# Designing a minibinder against thioredoxin domain-containing protein 17

A helix-borne methionine, with two leucines and an isoleucine nearby and charged residues around them, marked the site examined here on thioredoxin domain-containing protein 17 from Endopterygota. The binder was a miniprotein of 72 residues. All structures were computed, and every effect on binding was a judgement drawn from the modelled interface, never a measurement.

Target sequence: MVIQHNVKGYEAFTKLVEELESNADGQPIHVLFSGGKDETGASWCPYCVKAEPVVHDALPKAPEKSHFIHVDVGERAYWKDLNCPFRKDPNTHLIFLPTLLRWKSPQRLDGERVSNKDLVEMIFEDED

Starting binder: GIEDLNKEEKKILKKWMEKFVKAYKKSKKDSALKEVYKEVLKDKKIKKVLAKMNMTPYTFYAIMKILIKKAN

Structure prediction before any mutation:
Amino acid sequence: MVIQHNVKGYEAFTKLVEELESNADGQPIHVLFSGGKDETGASWCPYCVKAEPVVHDALPKAPEKSHFIHVDVGERAYWKDLNCPFRKDPNTHLIFLPTLLRWKSPQRLDGERVSNKDLVEMIFEDED
Amino acid sequence: GIEDLNKEEKKILKKWMEKFVKAYKKSKKDSALKEVYKEVLKDKKIKKVLAKMNMTPYTFYAIMKILIKKAN
């Protein structure tokens, strides 16, 4: 069973992922970056809304005792700012939302590709 | 996407897709696909083509692996 986490914002994400790196015992950490949701539960990011159920349905393919972090990057204006730390941080270097990646590894999908069941399952199952 | 590529860039993309197909046909091993992926990482021309498609080398490899495995 994958261990699931939900965080909002860059500071909370970096604090969590640094703690997990220290304690993951070599287990992979997968991260889904999504736009925030309004009071109706709808994200300002339509591609994120489409991808979220695909990613969650694929979680059983993730390695046992691995970690999955769902990150709410915040409001649209915050994300659109080119100085957004999610864009500038070399470990995330986000260009599009949603982005699904394996932390500090080359495995990464973005945009509409995060709604492709086969690709998402492959990222979780990839042993390298 | 692929529609953003000129004729030469499409030719480069096709060459690399064929490398994946040929490598798997020869050995039938996933490791052959991974070796072609390692070659992609070292080639500036294909990396430029993939970047223009908003595609990382890993995504390209993943797509090729899925397509090839489904065809076999």
């Amino acid at each position: 069973m994958v261990i699931q986490h939900n965080v909002k914002g860059y500071e909370a994400f970096t604090k969590l992922v640094e703690e997990l790196e220290s304690n993951a015992d070599g287990q992979p950490i997968h991260v889904l970056f999504s736009g925030g949701k309004d009071e109706t539960g709808a994200s300002w990011c339509p591609y994120c809304v489409k991808a979220e159920p695909v990613v969650h349905d694929a979680l059983p393919k993730a390695p046992e005792k691995s970690h999955f972090i769902h990150v709410d990057v915040g409001e649209r204006a915050y994300w659109k700012d080119l100085n957004c730390p999610f864009r500038k941080d070399p470990n995330t270097h986000l260009i599009f939302l949603p982005t699904l990646l394996r932390w500090k590894s080359p495995q990464r999908l973005d945009g509409e590709r995060v709604s492709n069941k086969d690709l998402v399952e492959m990222i979780f199952e990839d042993e390298d | 996407g692929i529609e953003d590529l000129n004729k030469e860039e499409k030719k480069i993309l096709k060459k690399w897709m064929e490398k994946f197909v040929k490598a798997y046909k020869k050995s039938k091993k996933d490791s052959a696909l991974k070796e072609v992926y390692k070659e992609v990482l070292k080639d500036k021309k294909i990396k430029k083509v993939l970047a223009k498609m908003n595609m990382t080398p890993y995504t390209f490899y993943a797509i090729m692996k899925i397509l090839i495995k489904k065809a076999n």

The starting binder could not be placed on the target with confidence. Each design was made from the best one so far, the template, and compared with it. Substitutions always refer to the binder.

1. The first design carried p.Lys65Met in helix 4, where the lysine had no reliable contacts to assign. Predicted binding was essentially unchanged, and the starting binder remained the template. The methionine lay against target Met122, but this nonpolar pairing was apparently not enough on its own.

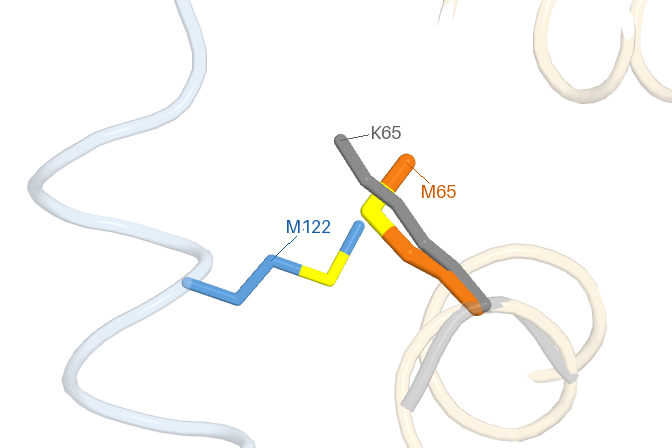
The p.Lys65Met substitution beside target Met122, with the old side chain gray, the new one orange and target residues blue, as in all the close-ups. The close-ups each come from a single predicted structure, whose polar contacts are dashed; the description keeps to bonds found in a majority of the models.

2. In p.Tyr58Val, another helix 4 residue without a defined partner was replaced by a small, branched one. The modelled interface was about as good as before, so the template stayed. Val58 made a backbone hydrogen bond to target Gln107 and touched Gln107, Leu109, Met122 and Ile123. It had reached a largely hydrophobic patch, though perhaps with too little bulk to exploit it.

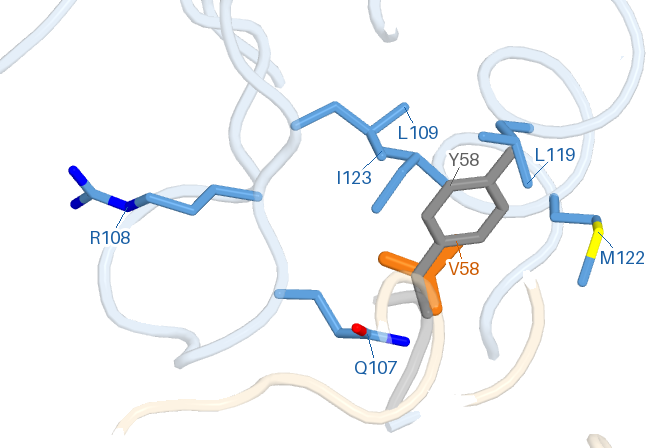
The p.Tyr58Val substitution near target Gln107, Leu109, Met122 and Ile123, with the old binder superposed on the new pose.

3. This design combined p.Asn54His, in the loop before helix 4, with p.Tyr58Phe; neither original residue had dependable contacts. The pair was predicted to improve binding and became the template. His54 rested against target Phe96 and formed a backbone hydrogen bond to Arg113, while Phe58 contacted target Gln107, Leu109, Met122, Ile123 and Asp126. A ring without a hydroxyl plausibly suited that greasy surface, but the two contributions could not be separated.

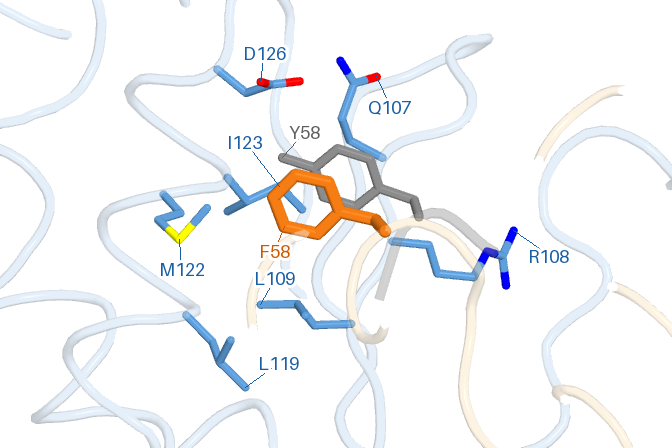
The p.Tyr58Phe substitution among target Gln107, Leu109, Met122, Ile123 and Asp126.

4. Next, p.Phe58Met exchanged the ring lying across target Leu109, Met122 and Ile123 for a flexible chain. The modelled interface deteriorated sharply, and Phe58 was retained. The variant had no trustworthy placement, suggesting that hydrophobicity alone was insufficient and that the broad, rigid ring mattered.

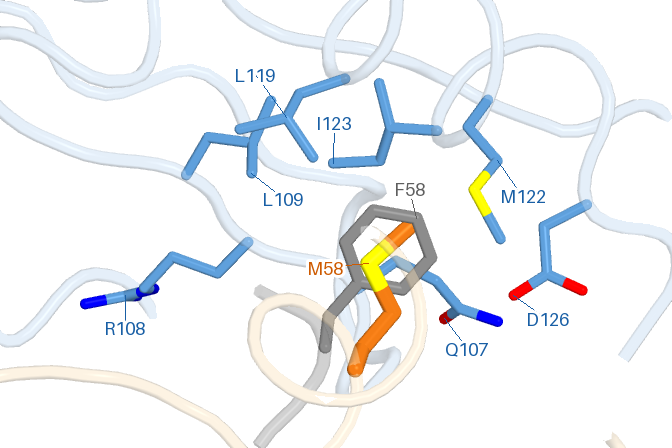
The p.Phe58Met substitution with target Leu109, Met122, Ile123 and their neighbours.

5. The substitution p.Thr59Ser removed a methyl group from a helix 4 residue that leaned on target Arg113. It was predicted to improve binding greatly and was carried forward. Ser59 only grazed target Arg108, Leu109 and Arg113, so new contacts did not explain the gain. Possibly the smaller side chain let the helix settle more comfortably.

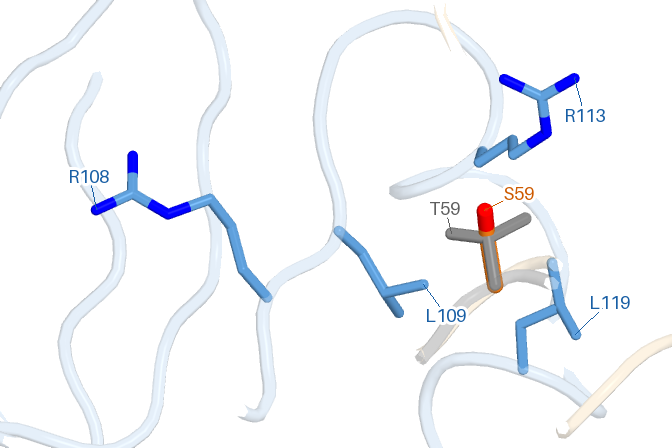
The p.Thr59Ser substitution near target Arg108, Leu109 and Arg113.

6. Here p.Thr56Lys was paired with p.Lys65Leu. Thr56, in the loop, had lain against target Arg108 and hydrogen-bonded to its backbone, and Lys65 had touched target Met122. Together they were predicted to impair binding severely, and both were dropped. No reliable pose remained. Trading a short hydrogen-bonding residue for a positive charge beside an arginine was a plausible cause, although the leucine could also have contributed.

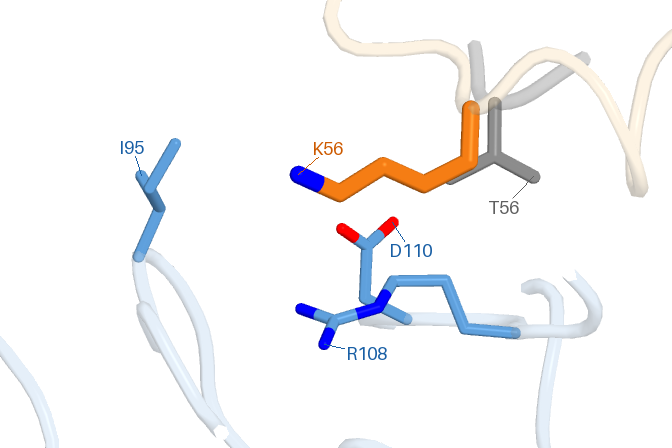
The p.Thr56Lys substitution near target Ile95, Arg108 and Asp110.

7. In helix 2, p.Tyr37Trp enlarged a ring that had just brushed target Pro106 and Gln107. The modelled interface improved, giving a new template. Trp37 made fuller contact with both residues, probably because the larger indole reached the target loop more easily and offered a flat face to the proline.

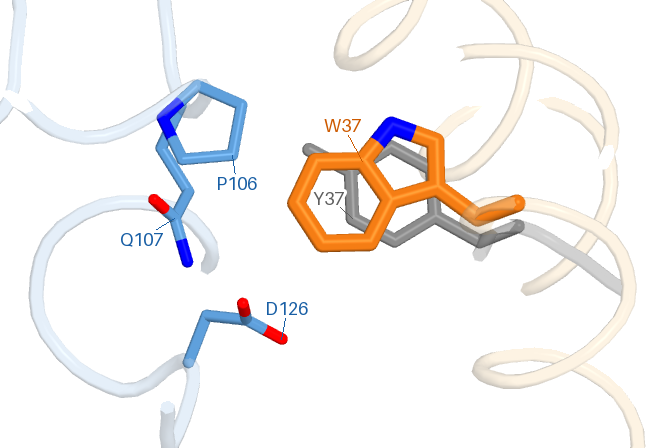
The p.Tyr37Trp substitution beside target Pro106, Gln107 and Asp126.

8. One turn further along, p.Leu41Tyr replaced a leucine that sat against target Pro106. This was predicted to impair binding heavily, and the leucine stayed. Tyr41 still touched Pro106, so the contacts offered no explanation; a long ring with a polar tip may have fitted poorly beside binder Trp37.

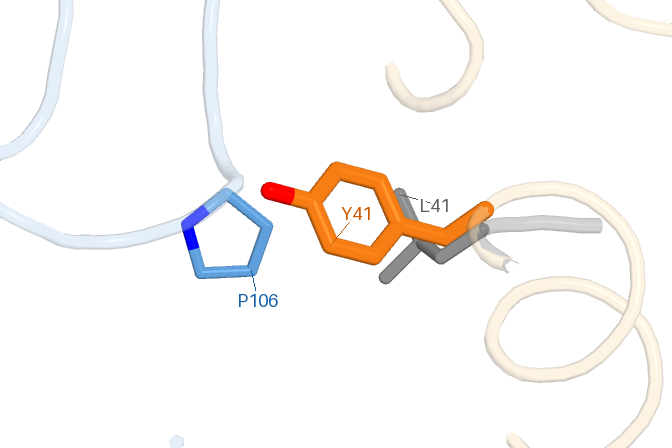
The p.Leu41Tyr substitution beside target Pro106.

9. With p.Met55Asp, an acid took the place of a loop methionine lying along target Arg113. The modelled interface improved, and this design became the template. Asp55 formed a salt bridge with Arg113, and binder Thr56 gained contact with target Asp110, while His54 lost its backbone hydrogen bond to Arg113. The charge pairing presumably outweighed that loss.

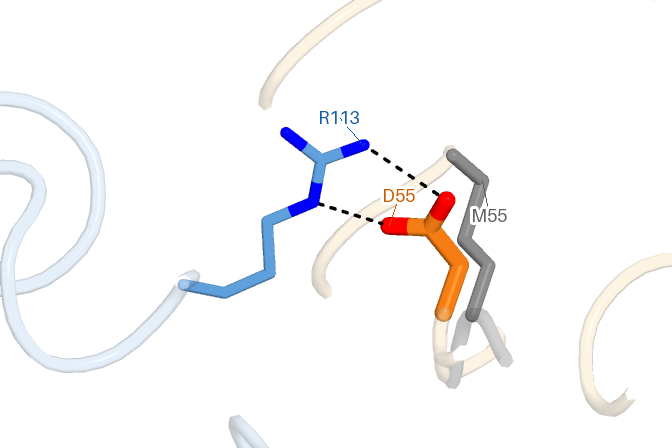
The p.Met55Asp substitution beside target Arg113.

10. The substitution p.Phe58Asp put an acid where the ring had covered target Leu109, Met122 and Ile123. It was predicted to impair binding drastically and was discarded. The binder could no longer be positioned with confidence. A carboxylate would be costly to bury on this patch and might also be repelled by target Asp126.

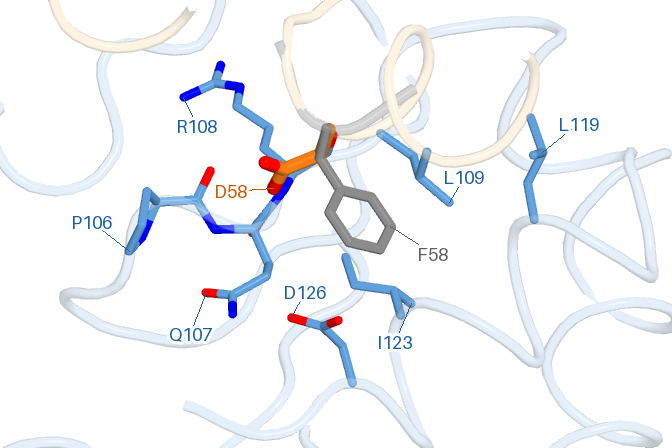
The p.Phe58Asp substitution near target Leu109, Ile123 and Asp126, with the variant superposed on the earlier pose.

11. In p.Ile66Ala, a helix 4 side chain in contact with target Met122 was cut back to a methyl group. The modelled interface deteriorated, so Ile66 was kept. Ala66 made no consistent contact with the target and was probably too short to reach the methionine.

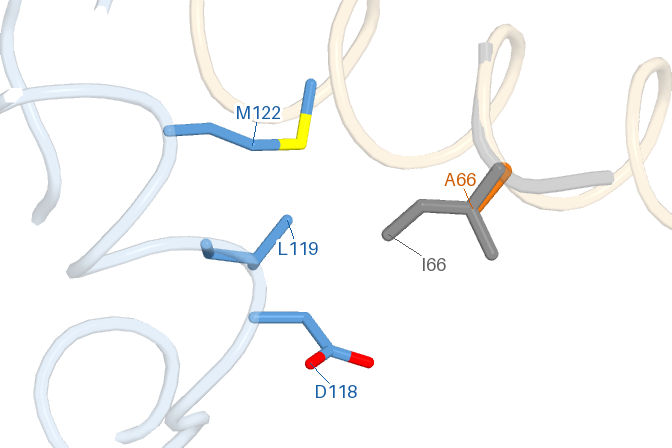
The p.Ile66Ala substitution near target Asp118, Leu119 and Met122.

12. Two rings changed together in p.Trp37Phe and p.Phe58Tyr. The tryptophan had covered target Pro106 and Gln107, and the phenylalanine the patch around Leu109. The combination was predicted to impair binding greatly and was not kept. The pose shifted: Phe37 had no stable partner, Tyr58 only skimmed target Pro106 and Arg108, and binder Lys34 lost its hydrogen bond to the backbone of target Glu127. The smaller ring at 37, the hydroxyl at 58, or both could have been responsible.

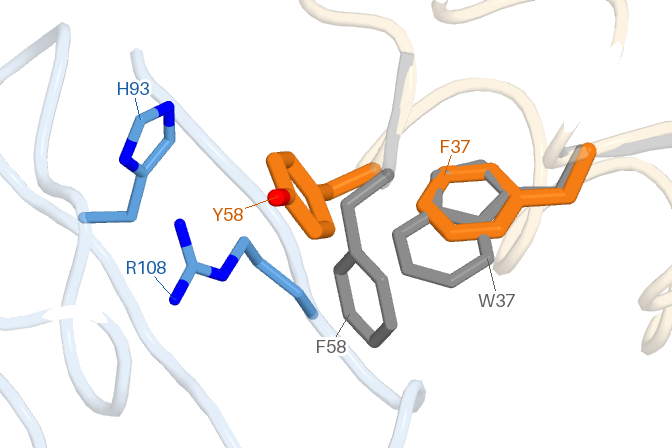
The p.Trp37Phe and p.Phe58Tyr substitutions with target His93 and Arg108, the old binder superposed on the new pose.

13. The substitution p.Leu41Ile swapped the leucine against target Pro106 for its isomer. Predicted binding held about level, and the template kept Leu41. Ile41 preserved the proline contact. Taken with the tyrosine result, this suggested that a medium aliphatic side chain suited the position, whichever way it branched.

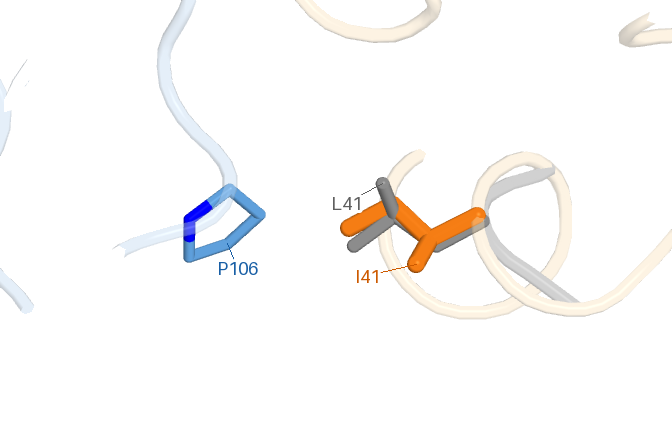
The p.Leu41Ile substitution beside target Pro106.

14. In p.Phe58His, the ring over target Leu109, Met122 and Ile123 became a smaller, polar one. The modelled interface deteriorated badly, and phenylalanine remained. No dependable pose was found. Aromaticity alone seemed inadequate, perhaps because the imidazole nitrogens would lack hydrogen-bonding partners on this surface.

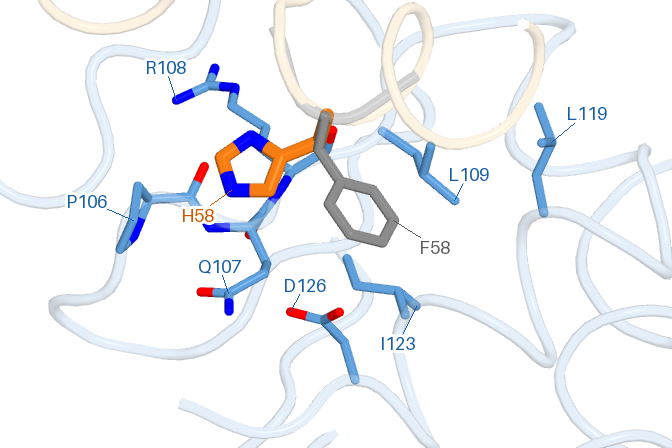
The p.Phe58His substitution near target Leu109, Ile123 and Asp126, with the variant superposed on the earlier pose.

15. The substitution p.Ile66Leu reshaped the side chain touching target Met122 without changing its size. The modelled interface neither gained nor lost appreciably, and the template was unchanged. Leu66 touched both Met122 and target Asp118. Unlike alanine it kept the methionine contact, so reach probably mattered more than exact shape.

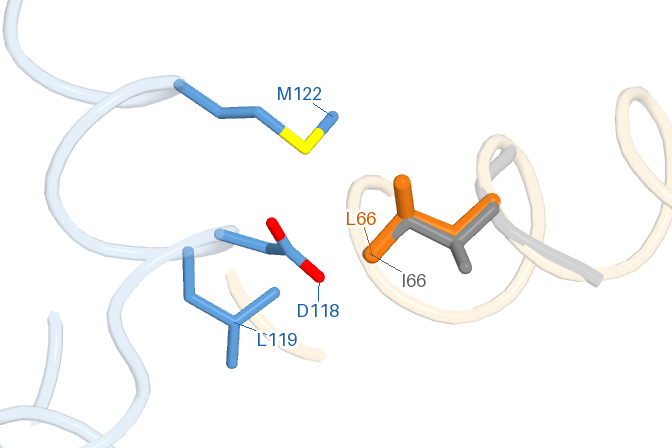
The p.Ile66Leu substitution near target Asp118, Leu119 and Met122.

16. In helix 4, p.Tyr61Arg replaced a ring that made only glancing contact with target Asp126. It was predicted to impair binding severely, and Tyr61 stayed. The binder's placement became uncertain, which the loss of so light a contact did not explain. The tyrosine may have supported the binder's own fold or the position of Phe58.

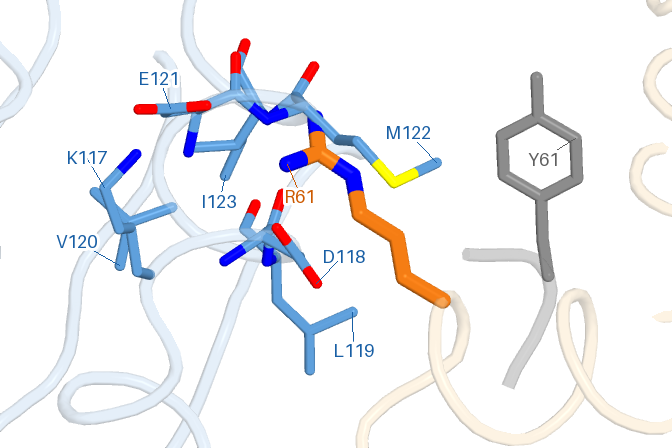
The p.Tyr61Arg substitution near target residues Lys117 to Ile123, with the variant superposed on the earlier pose.

17. The substitution p.Ile63Leu altered a helix 4 residue lying against target Arg113 and Leu119. It made little difference to predicted binding and was not adopted. Leu63 kept only the Leu119 contact, implying that contact with the arginine from this position was dispensable.

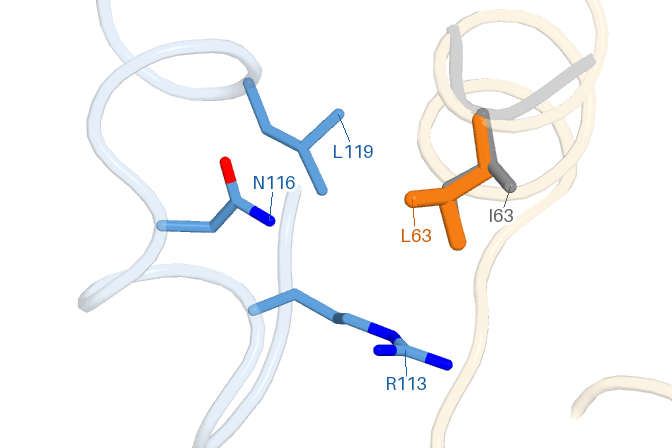
The p.Ile63Leu substitution near target Arg113, Asn116 and Leu119.

18. With p.Ile63Ser, the same isoleucine against target Arg113 and Leu119 gave way to a small polar residue. The modelled interface was again much the same, and Ile63 was retained. Ser63 scarcely reached Leu119, but binder Met53 gained a backbone hydrogen bond to target Arg113, and Ile66 gained contact with target Asp118. These may have compensated, or position 63 may simply have contributed little.

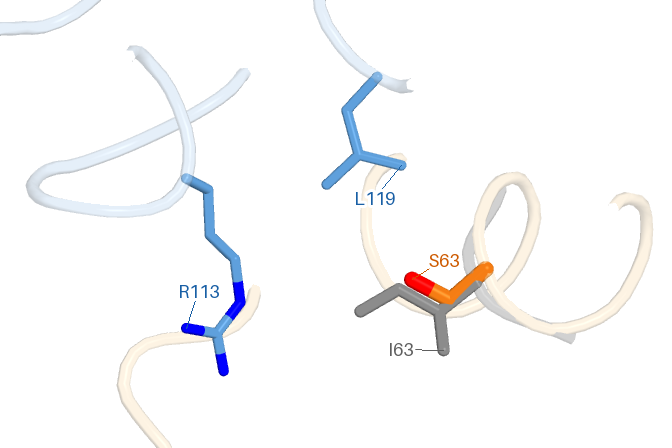
The p.Ile63Ser substitution near target Arg113 and Leu119.

The best design overall was the ninth, which carried p.Tyr37Trp, p.Asn54His, p.Met55Asp, p.Tyr58Phe and p.Thr59Ser. It had a confidently modelled interface and was predicted to bind far better than the starting binder.

Final binder: GIEDLNKEEKKILKKWMEKFVKAYKKSKKDSALKEVWKEVLKDKKIKKVLAKMHDTPFSFYAIMKILIKKAN

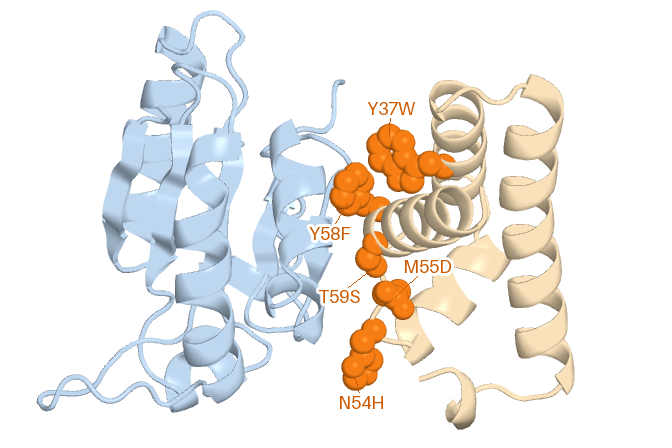
The final complex, with the target pale blue, the binder pale orange and the side chains that differ from the start shown as orange spheres.

The predictions favored a nonpolar centre, with phenylalanine at binder position 58 over target Leu109, Met122 and Ile123. Next to it they preferred serine to threonine at 59, and at 66 an isoleucine or leucine able to reach target Met122. Over target Pro106 they favored tryptophan at 37 and leucine or isoleucine at 41. At the rim, an aspartate at 55 suited target Arg113. The final model also had Lys34 salt-bridged to target Asp126, Thr56 hydrogen-bonded to the backbone of target Arg108, His54 against target Phe96, and Ala62 and Lys65 against target Met122, though their separate contributions were not established. Position 63 was tolerant. The predictions argued against methionine, aspartate or histidine at 58, tyrosine at 41, arginine at 61 and alanine at 66, and against the pairs Lys56 with Leu65 and Phe37 with Tyr58.